# A helical minibinder against a Sphingopyxis DUF3088 protein

An arginine on a strand marked one edge of the binding site on this target, a DUF3088 domain-containing protein from Sphingopyxis. The rest of the site included a proline-rich loop and a helical surface mixing nonpolar and acidic side chains. The binder was a 78-residue minibinder. Every structure and binding outcome described here was computed, and none was measured.

Target sequence: MCMQPMLYLLKPADEDPPVVCPESALVEGLLVYYPAILDAVGVKRIGFARPRPDLVAALGEAYQGAPVLHFPKGAETPADAEATPEGERFLAGPDAIASYFASLGLAGRLAS

Starting binder: MSERFEVLRLLAKAIYRFLKENKGEDEELRRHYEIVKEAYEALERGDDSLDKDTKAEVYAIAAEYFWIRRRRRREEEQ

A model of the two together, with the target as the first chain:
């Protein structure tokens, strides 16, 4: 059974002015330029403020950072994927996520 | 309006406000301000017909300026 990884992105908080996660914004831009990514991963856009229930359910209370790419159990994961104590595998932050997409031929590399 | 539209609208609002307050006489900031202002105005009136390149540029500008702002604060605190 082949389940897709899930990409979690923070929505801006609707405040005055809105509160923005720039790392999530960078990943959002990748999805616009490289729409083939959307065939390879699911996307959940979650609330900015903690707690973040979808991340708690997926990775545990200690792992509520976003953007994050969460791999399903049993999936092949890149060598730099992190692990929770419960064995959930993930990539944290835009650099690791973008490098993963590039390694699959789905995106260009981030400029440094 | 879709979730993606609302995310982009709020992001554009945030960077519009940031650039409006901070551009001063800086030529690059003024150029980015004009791009973002046009996108912001369209998004606020519910126009979801922005092309792909404009959407991507709004995301890129937002990431650049909010990322730079965070680095400046850390440097000043050191």
């Amino acid at each position: 059974m082949c389940m897709q990884p899930m990409l979690y992105l923070l929505k801006p908080a609707d405040e005055d002015p809105p509160v923005v996660c720039p790392e999530s914004a960078l990943v959002e831009g990748l999805l616009v330029y490289y729409p083939a990514i959307l065939d390879a991963v699911g996307v959940k856009r979650i609330g900015f403020a903690r707690p973040r229930p979808d991340l708690v359910a997926a990775l545990g209370e200690a792992y509520q950072g976003a953007p994050v790419l969460h791999f399903p159990k049993g999936a092949e994961t890149p060598a730099d994927a992190e692990a929770t104590p419960e064995g959930e595998r993930f990539l944290a932050g835009p650099d690791a996520i973008a490098s993963y997409f590039a390694s699959l031929g789905l995106a260009g590399r981030l400029a440094s | 309006m879709s979730e993606r539209f609302e995310v982009l609208r709020l992001l554009a609002k945030a960077i519009y406000r940031f650039l409006k307050e901070n551009k001063g006489e800086d030529e690059e900031l003024r150029r980015h301000y004009e791009i973002v202002k046009e996108a912001y105005e369209a998004l606020e009136r519910g126009d979801d017909s922005l092309d792909k390149d404009t959407k991507a540029e709004v995301y890129a500008i937002a990431a650049e300026y909010f990322w730079i702002r965070r680095r400046r604060r850390r440097e000043e605190e050191q």

In the starting model, binder helix 1 ran from that arginine, target R45, along the loop containing target P12, D16, P18 and V20. Binder helix 3 lay across the target's helical surface, from P22 to Y33. Each candidate was made from the incumbent, the best design so far, and compared with it.

## The contact faces of helices 3 and 1

The K52L variant was predicted to perform worse against the target than the incumbent. Binder K52, on helix 3, had rested against target V32. Leucine only grazed that valine, and binder A56 lost its contact with it too. The shorter, branched side chain may have fitted this edge less well than the flexible stem of lysine, despite being more hydrophobic. The starting design remained the incumbent.

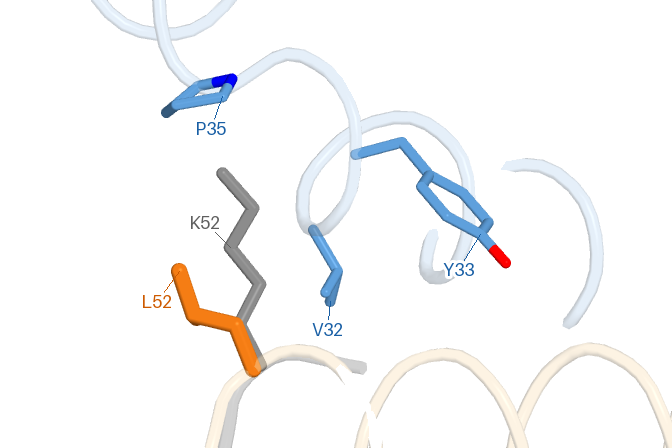
K52L is shown near target V32, Y33 and P35, with the old side chain gray, the new one orange and target residues blue. These views use one predicted model apiece and draw its polar contacts as dashes; a bond that most other predictions lack is treated as absent in the text.

L11F made for a far better binder in the prediction. Binder L11, on helix 1, had contacted target V20 and A25, and phenylalanine kept both while also reaching P12. The larger ring probably covered more of this nonpolar patch, and flat aromatic faces often sit well against proline. Elsewhere, binder K55 replaced K52 against target V32, and binder E3 lost contact with target K11. This candidate became the incumbent.

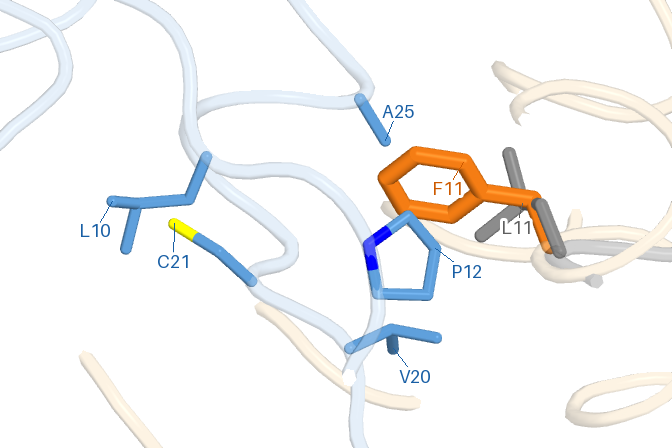
L11F is shown with target L10, P12, V20, C21 and A25.

## The end of helix 3 and the tail

The R71D+E77P variant gained predicted affinity. Binder position 71, on helix 3, had no lasting target contact as either residue. In the tail, E77 had none either, and proline only brushed target E23 and R50.

The clearer changes were next door: binder R70 formed a salt bridge with target E23, and binder Q78 settled against target C21 and F48. Proline restricts the backbone and may have positioned the tail, while aspartate may have eased repulsion in an arginine-rich stretch of the binder. Their contributions could not be separated, and both were carried forward in the new incumbent.

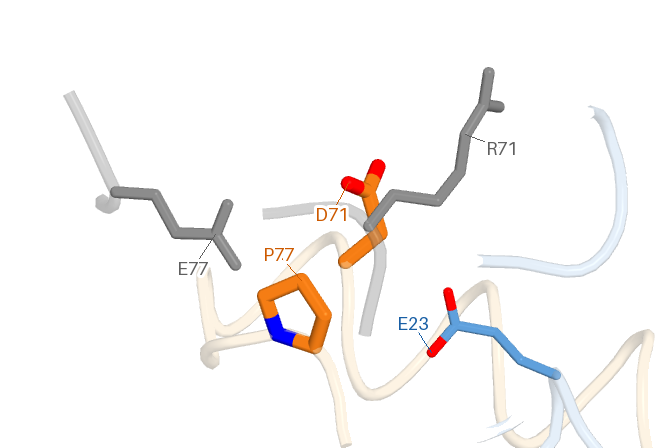
E77P and R71D are shown with target E23, with the old binder laid onto the new pose.

## The rim of the site

The E3S+A56S variant was predicted to perform far worse than the incumbent. Binder E3, early in helix 1, had lain against target R45 and formed a salt bridge with it, whereas the short, neutral serine hardly reached it. On helix 3, binder A56 had fitted against target V32 and Y33, and serine kept only a faint touch on them. Losing a charge pair and placing a hydroxyl against a nonpolar surface were both plausible costs. Neither mutation was kept.

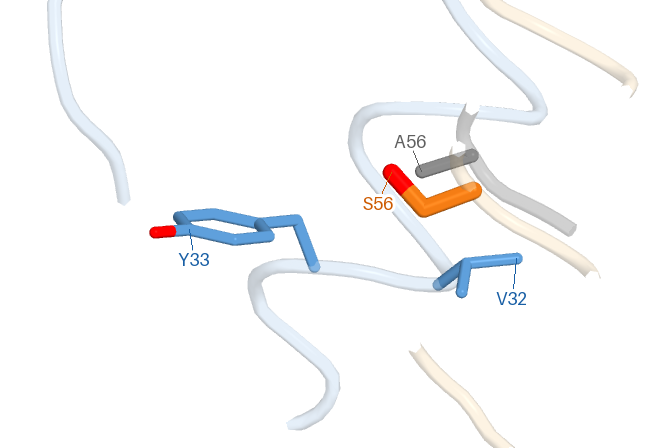
A56S is shown with target V32 and Y33.

R17K left predicted binding about unchanged. Binder R17, on helix 1, formed a salt bridge with target D16 and leaned on P17, and lysine did the same. A long, positively charged side chain seemed sufficient here, with no evident need for arginine's guanidinium group. The incumbent retained R17.

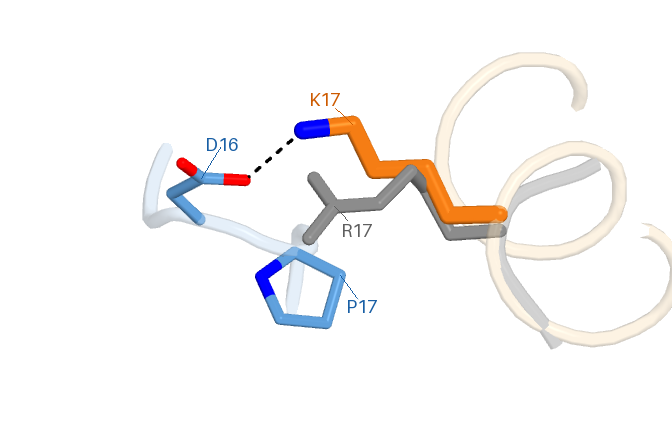
R17K is shown with target D16 and P17.

## Helix 3 and the terminal residue

The W67S+Q78F variant roughly kept its predicted affinity. Binder W67, on helix 3, had spread over target P22, E23, L26 and P94, while serine merely skimmed P22. At the binder's C-terminus, phenylalanine preserved the contacts of Q78 with target C21 and F48 and added target L10 and P22. The backbone hydrogen bonds to target R50 and R52 persisted, and binder E76 and P77 gained polar contacts with R50.

A better-seated tail may have offset the missing tryptophan, or both changes may have mattered little. The incumbent stayed.

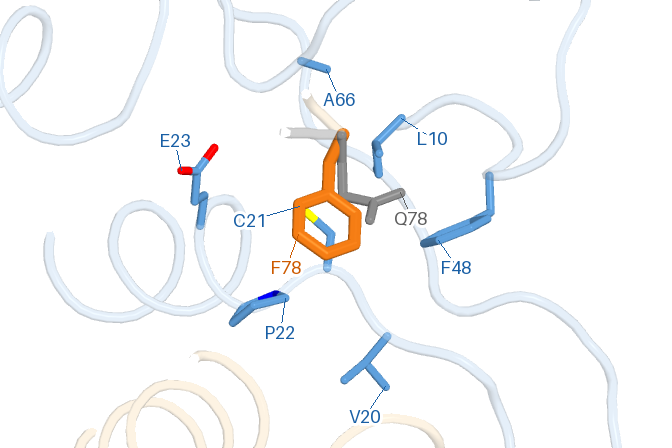
Q78F is shown with target L10, V20, C21, P22, E23, F48 and A66.

## The start of helix 1

The R4E variant performed on par with the incumbent in the prediction. Binder R4 had lain against target R45, putting like charges close together. Glutamate removed that pairing, but in this model it made only marginal contact with R45 and formed no salt bridge. Relief from repulsion may have been balanced by lost packing. The mutation was not adopted here.

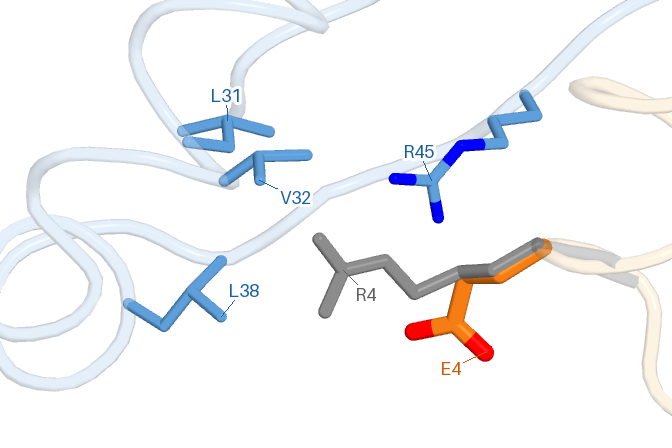
R4E is shown with target L31, V32, L38 and R45.

V7I made for an essentially unchanged binder, as computed. Binder V7 contacted target K11, and the slightly larger isoleucine also reached R45. Binder A63 gained target P22, but binder R4 came away from R45 and binder L10 from target D14. The extra methylene seemed to redistribute contacts without improving the fit, and valine stayed.

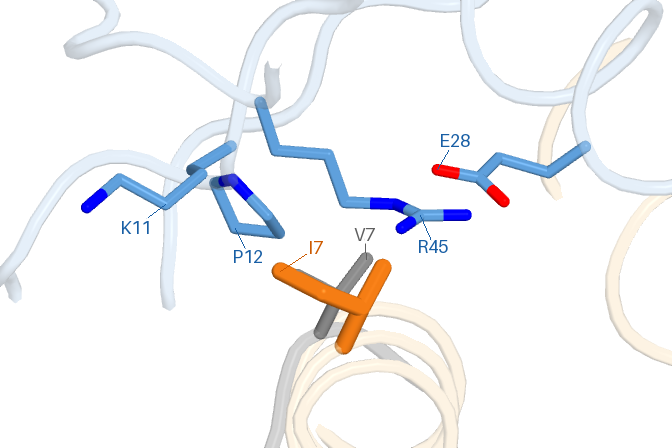
V7I is shown with target K11, P12, E28 and R45.

## The two ends of the binder

The R4N+Q78G variant lost predicted affinity. At binder position 4, asparagine replaced the like-charge encounter with a hydrogen bond to target R45, which looked harmless. Glycine at binder position 78 held no stable contact, giving up both the packing against target C21 and F48 and the backbone hydrogen bonds to R50 and R52. Without a side chain to seat it, the tail may have become too mobile. That seemed the likelier cause, though it was not tested alone, and the candidate was dropped.

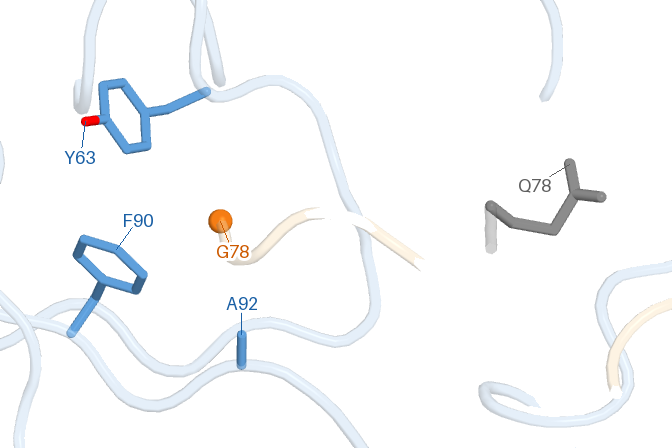
Q78G is shown with target Y63, F90 and A92, with the old binder laid onto the new pose.

## Along the proline-rich loop

The L10F+K13Y+R17E+A56S variant was predicted to perform far worse than the incumbent. Phenylalanine at binder position 10 kept target P12 and D14 and added A13, while tyrosine at position 13 lay against target P18 as lysine had. Glutamate at position 17 lost the salt bridge to target D16 and the contact with P17, as might be expected when an acid replaces an aspartate's basic partner. Serine at position 56 held target Y33 but lost V32.

The charge reversal and A56S were the natural suspects, but neither was isolated. All four mutations were discarded.

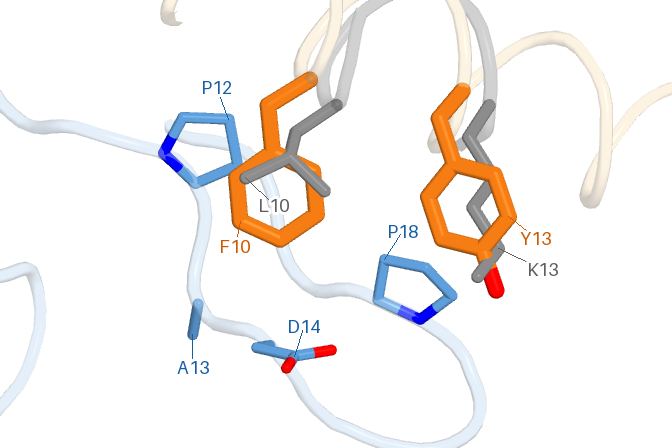
L10F and K13Y are shown with target P12, A13, D14 and P18.

L10S+F11L made for a far worse binder in the prediction. Serine at binder position 10 still touched target P12 but lost D14. Leucine at position 11 retained V20, without the ring's reach to P12 and A25. Shrinking these neighbours together probably left too little nonpolar surface against the loop, and F11L also undid an earlier predicted gain. The incumbent was unchanged.

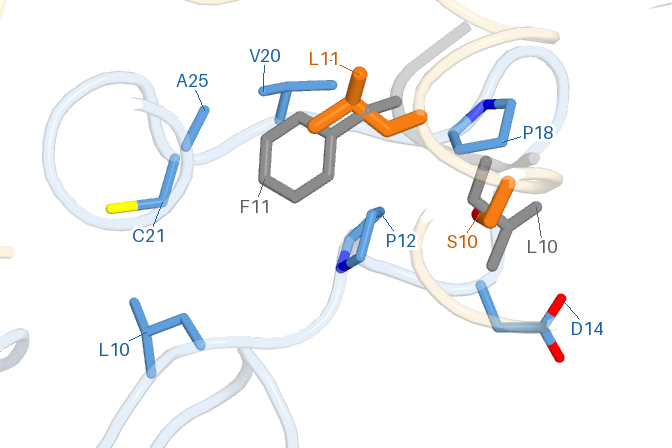
F11L and L10S are shown with target L10, P12, D14, P18, V20, C21 and A25.

## The central surface and its flanks

The A14Q+D53N+K55R+Y59D variant suffered a large loss of predicted affinity. It could not be placed on the target with confidence, so only the former contacts were informative. Binder A14 had sat against target P18, D53 had hydrogen-bonded to Y33, and K55 had leaned on V32. Binder Y59 had covered target A25, E28, G29 and V32.

Aspartate at position 59 would remove a broad ring and bring negative charge near target E28, and glutamine at position 14 might crowd P18. These remained inferences, and the candidate was set aside.

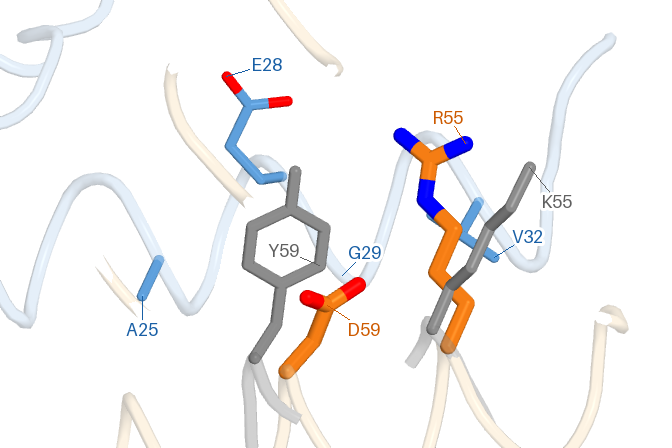
Y59D and K55R are shown with target A25, E28, G29 and V32, with the variant laid onto the earlier design's pose.

The E3M+F11L variant was predicted to perform far worse than the incumbent. Methionine at binder position 3 contacted target K11 and R45 but could not form the salt bridge. Leucine at position 11 kept target V20 and A25 and lost P12, which binder V7 picked up. On helix 3, binder D53, K55 and W67 lost contacts with target Y33, V32 and L26, respectively. The return to leucine could have explained much of the decline, leaving the cost of E3M uncertain. Neither was retained.

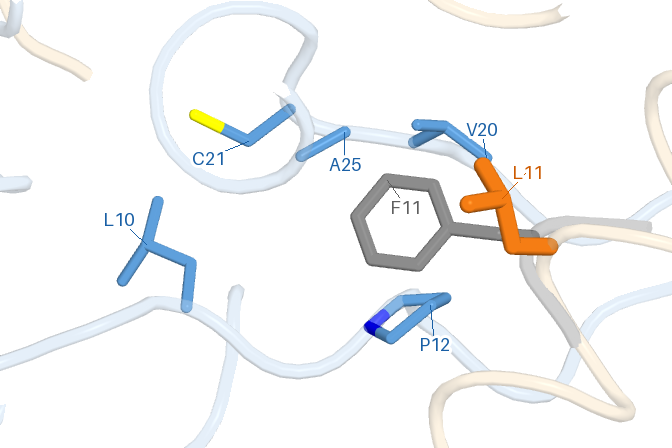
F11L is shown with target L10, P12, V20, C21 and A25.

E3Q+Y59P made for a far worse binder, as modelled. No reliable bound arrangement emerged. Glutamine lacked the charge that had paired binder E3 with target R45. Proline removed the tyrosine ring from the target surface between A25 and V32 and, having no backbone NH, probably disturbed binder helix 3 as well. The incumbent stood.

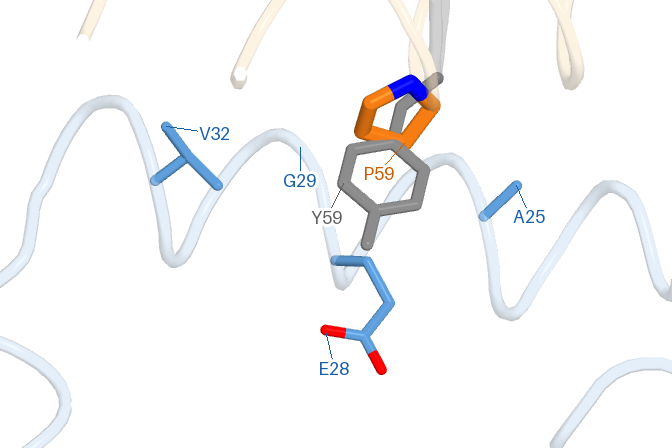
Y59P is shown with target A25, E28, G29 and V32.

## Across both helices

The R4E+F11V+K52P+W67K variant gained predicted affinity. This time binder E4 rested against target R45 and formed a salt bridge with it, alongside E3. Valine at binder position 11 kept only target V20, and lysine at position 67 kept only P22. Proline at position 52 grazed target V32, as lysine had in the incumbent. Lying early in helix 3, it may have been easier to accommodate than a mid-helix proline.

Binder V7 gained target P12, A63 gained P22, and Q78 gained target L10, while binder L10 lost D14 and D53 lost its hydrogen bond to Y33. The smaller side chains may have let the helices settle differently, but the contacts did not fully explain the gain. R4E alone had been neutral, so no single mutation could be credited. All four entered the new incumbent.

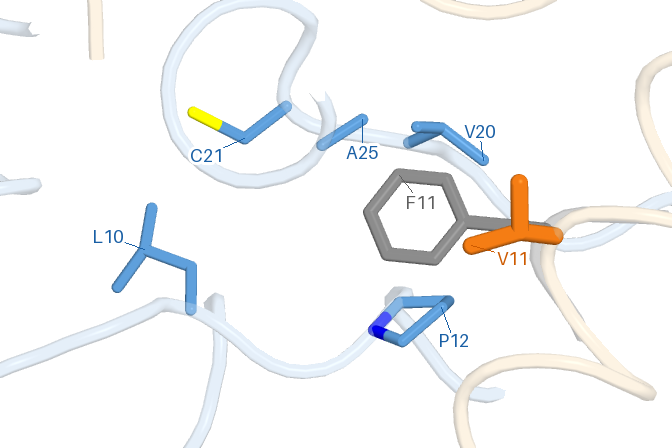
F11V is shown with target L10, P12, V20, C21 and A25.

V7I, in this new background, was predicted to perform on par with the incumbent. Isoleucine preserved the contacts of binder V7 with target K11 and P12 and again added R45, and binder Q78 gained a hydrogen bond to target R52. The added contacts brought no clear benefit, so valine was retained.

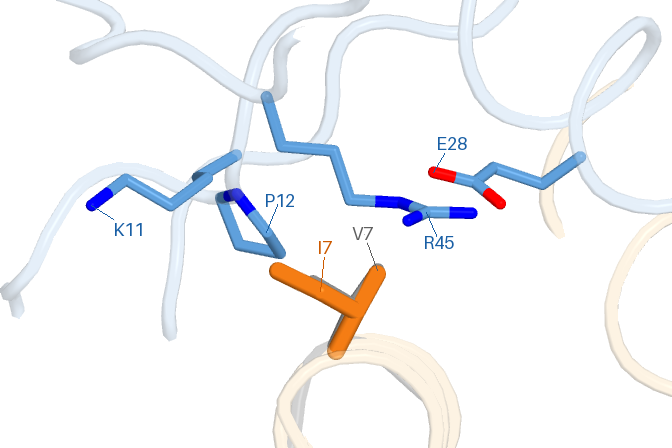
V7I is shown with target K11, P12, E28 and R45.

## The complete interface

The best design was the R4E+F11V+K52P+W67K candidate, which differed from the start by R4E+L11V+K52P+W67K+R71D+E77P. It was predicted to bind far better than the starting design, with a confidently modelled interface.

Final binder: MSEEFEVLRLVAKAIYRFLKENKGEDEELRRHYEIVKEAYEALERGDDSLDPDTKAEVYAIAAEYFKIRRDRRREEPQ

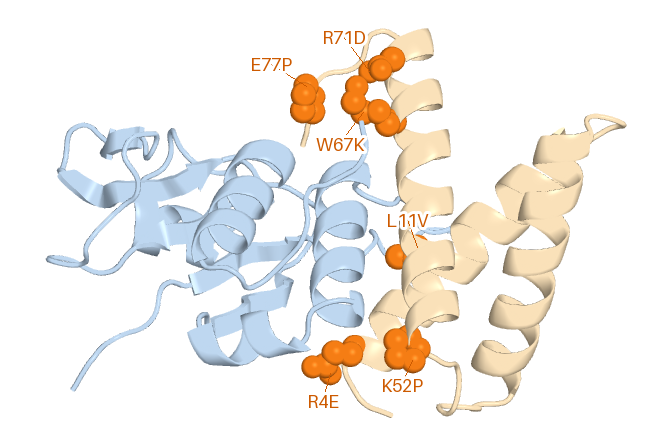
The whole final complex is shown with the target pale blue, the binder pale orange and side chains that differ from the start as orange spheres.

The predictions favored acidic residues at binder positions 3 and 4 facing target R45, although E4 formed its salt bridge only in combination with other mutations. They also favored positive charge at position 17 for target D16, whether arginine or lysine, and the improved designs paired binder R70 with target E23.

Along the proline-rich loop, the favored designs had nonpolar residues at binder positions 7, 10, 11 and 14. Valine and isoleucine were interchangeable at 7. Position 11 depended on context: phenylalanine far outperformed leucine, yet valine served in the best combination. On helix 3, the models kept small A56 against target Y33, aromatic Y59 across the helical surface, and A63 and F66 by target P22, while tryptophan at 67 was dispensable. The tail fared well with P77 and a side chain at 78, glutamine or phenylalanine, that could rest against target C21 and F48.

The predictions disfavored leucine at binder position 52. They also disfavored candidates that removed the charge at 3, reversed it at 17, put serine at 10 or 56, replaced Y59 with aspartate or proline, or ended in glycine, though each of those changes was seen only alongside others.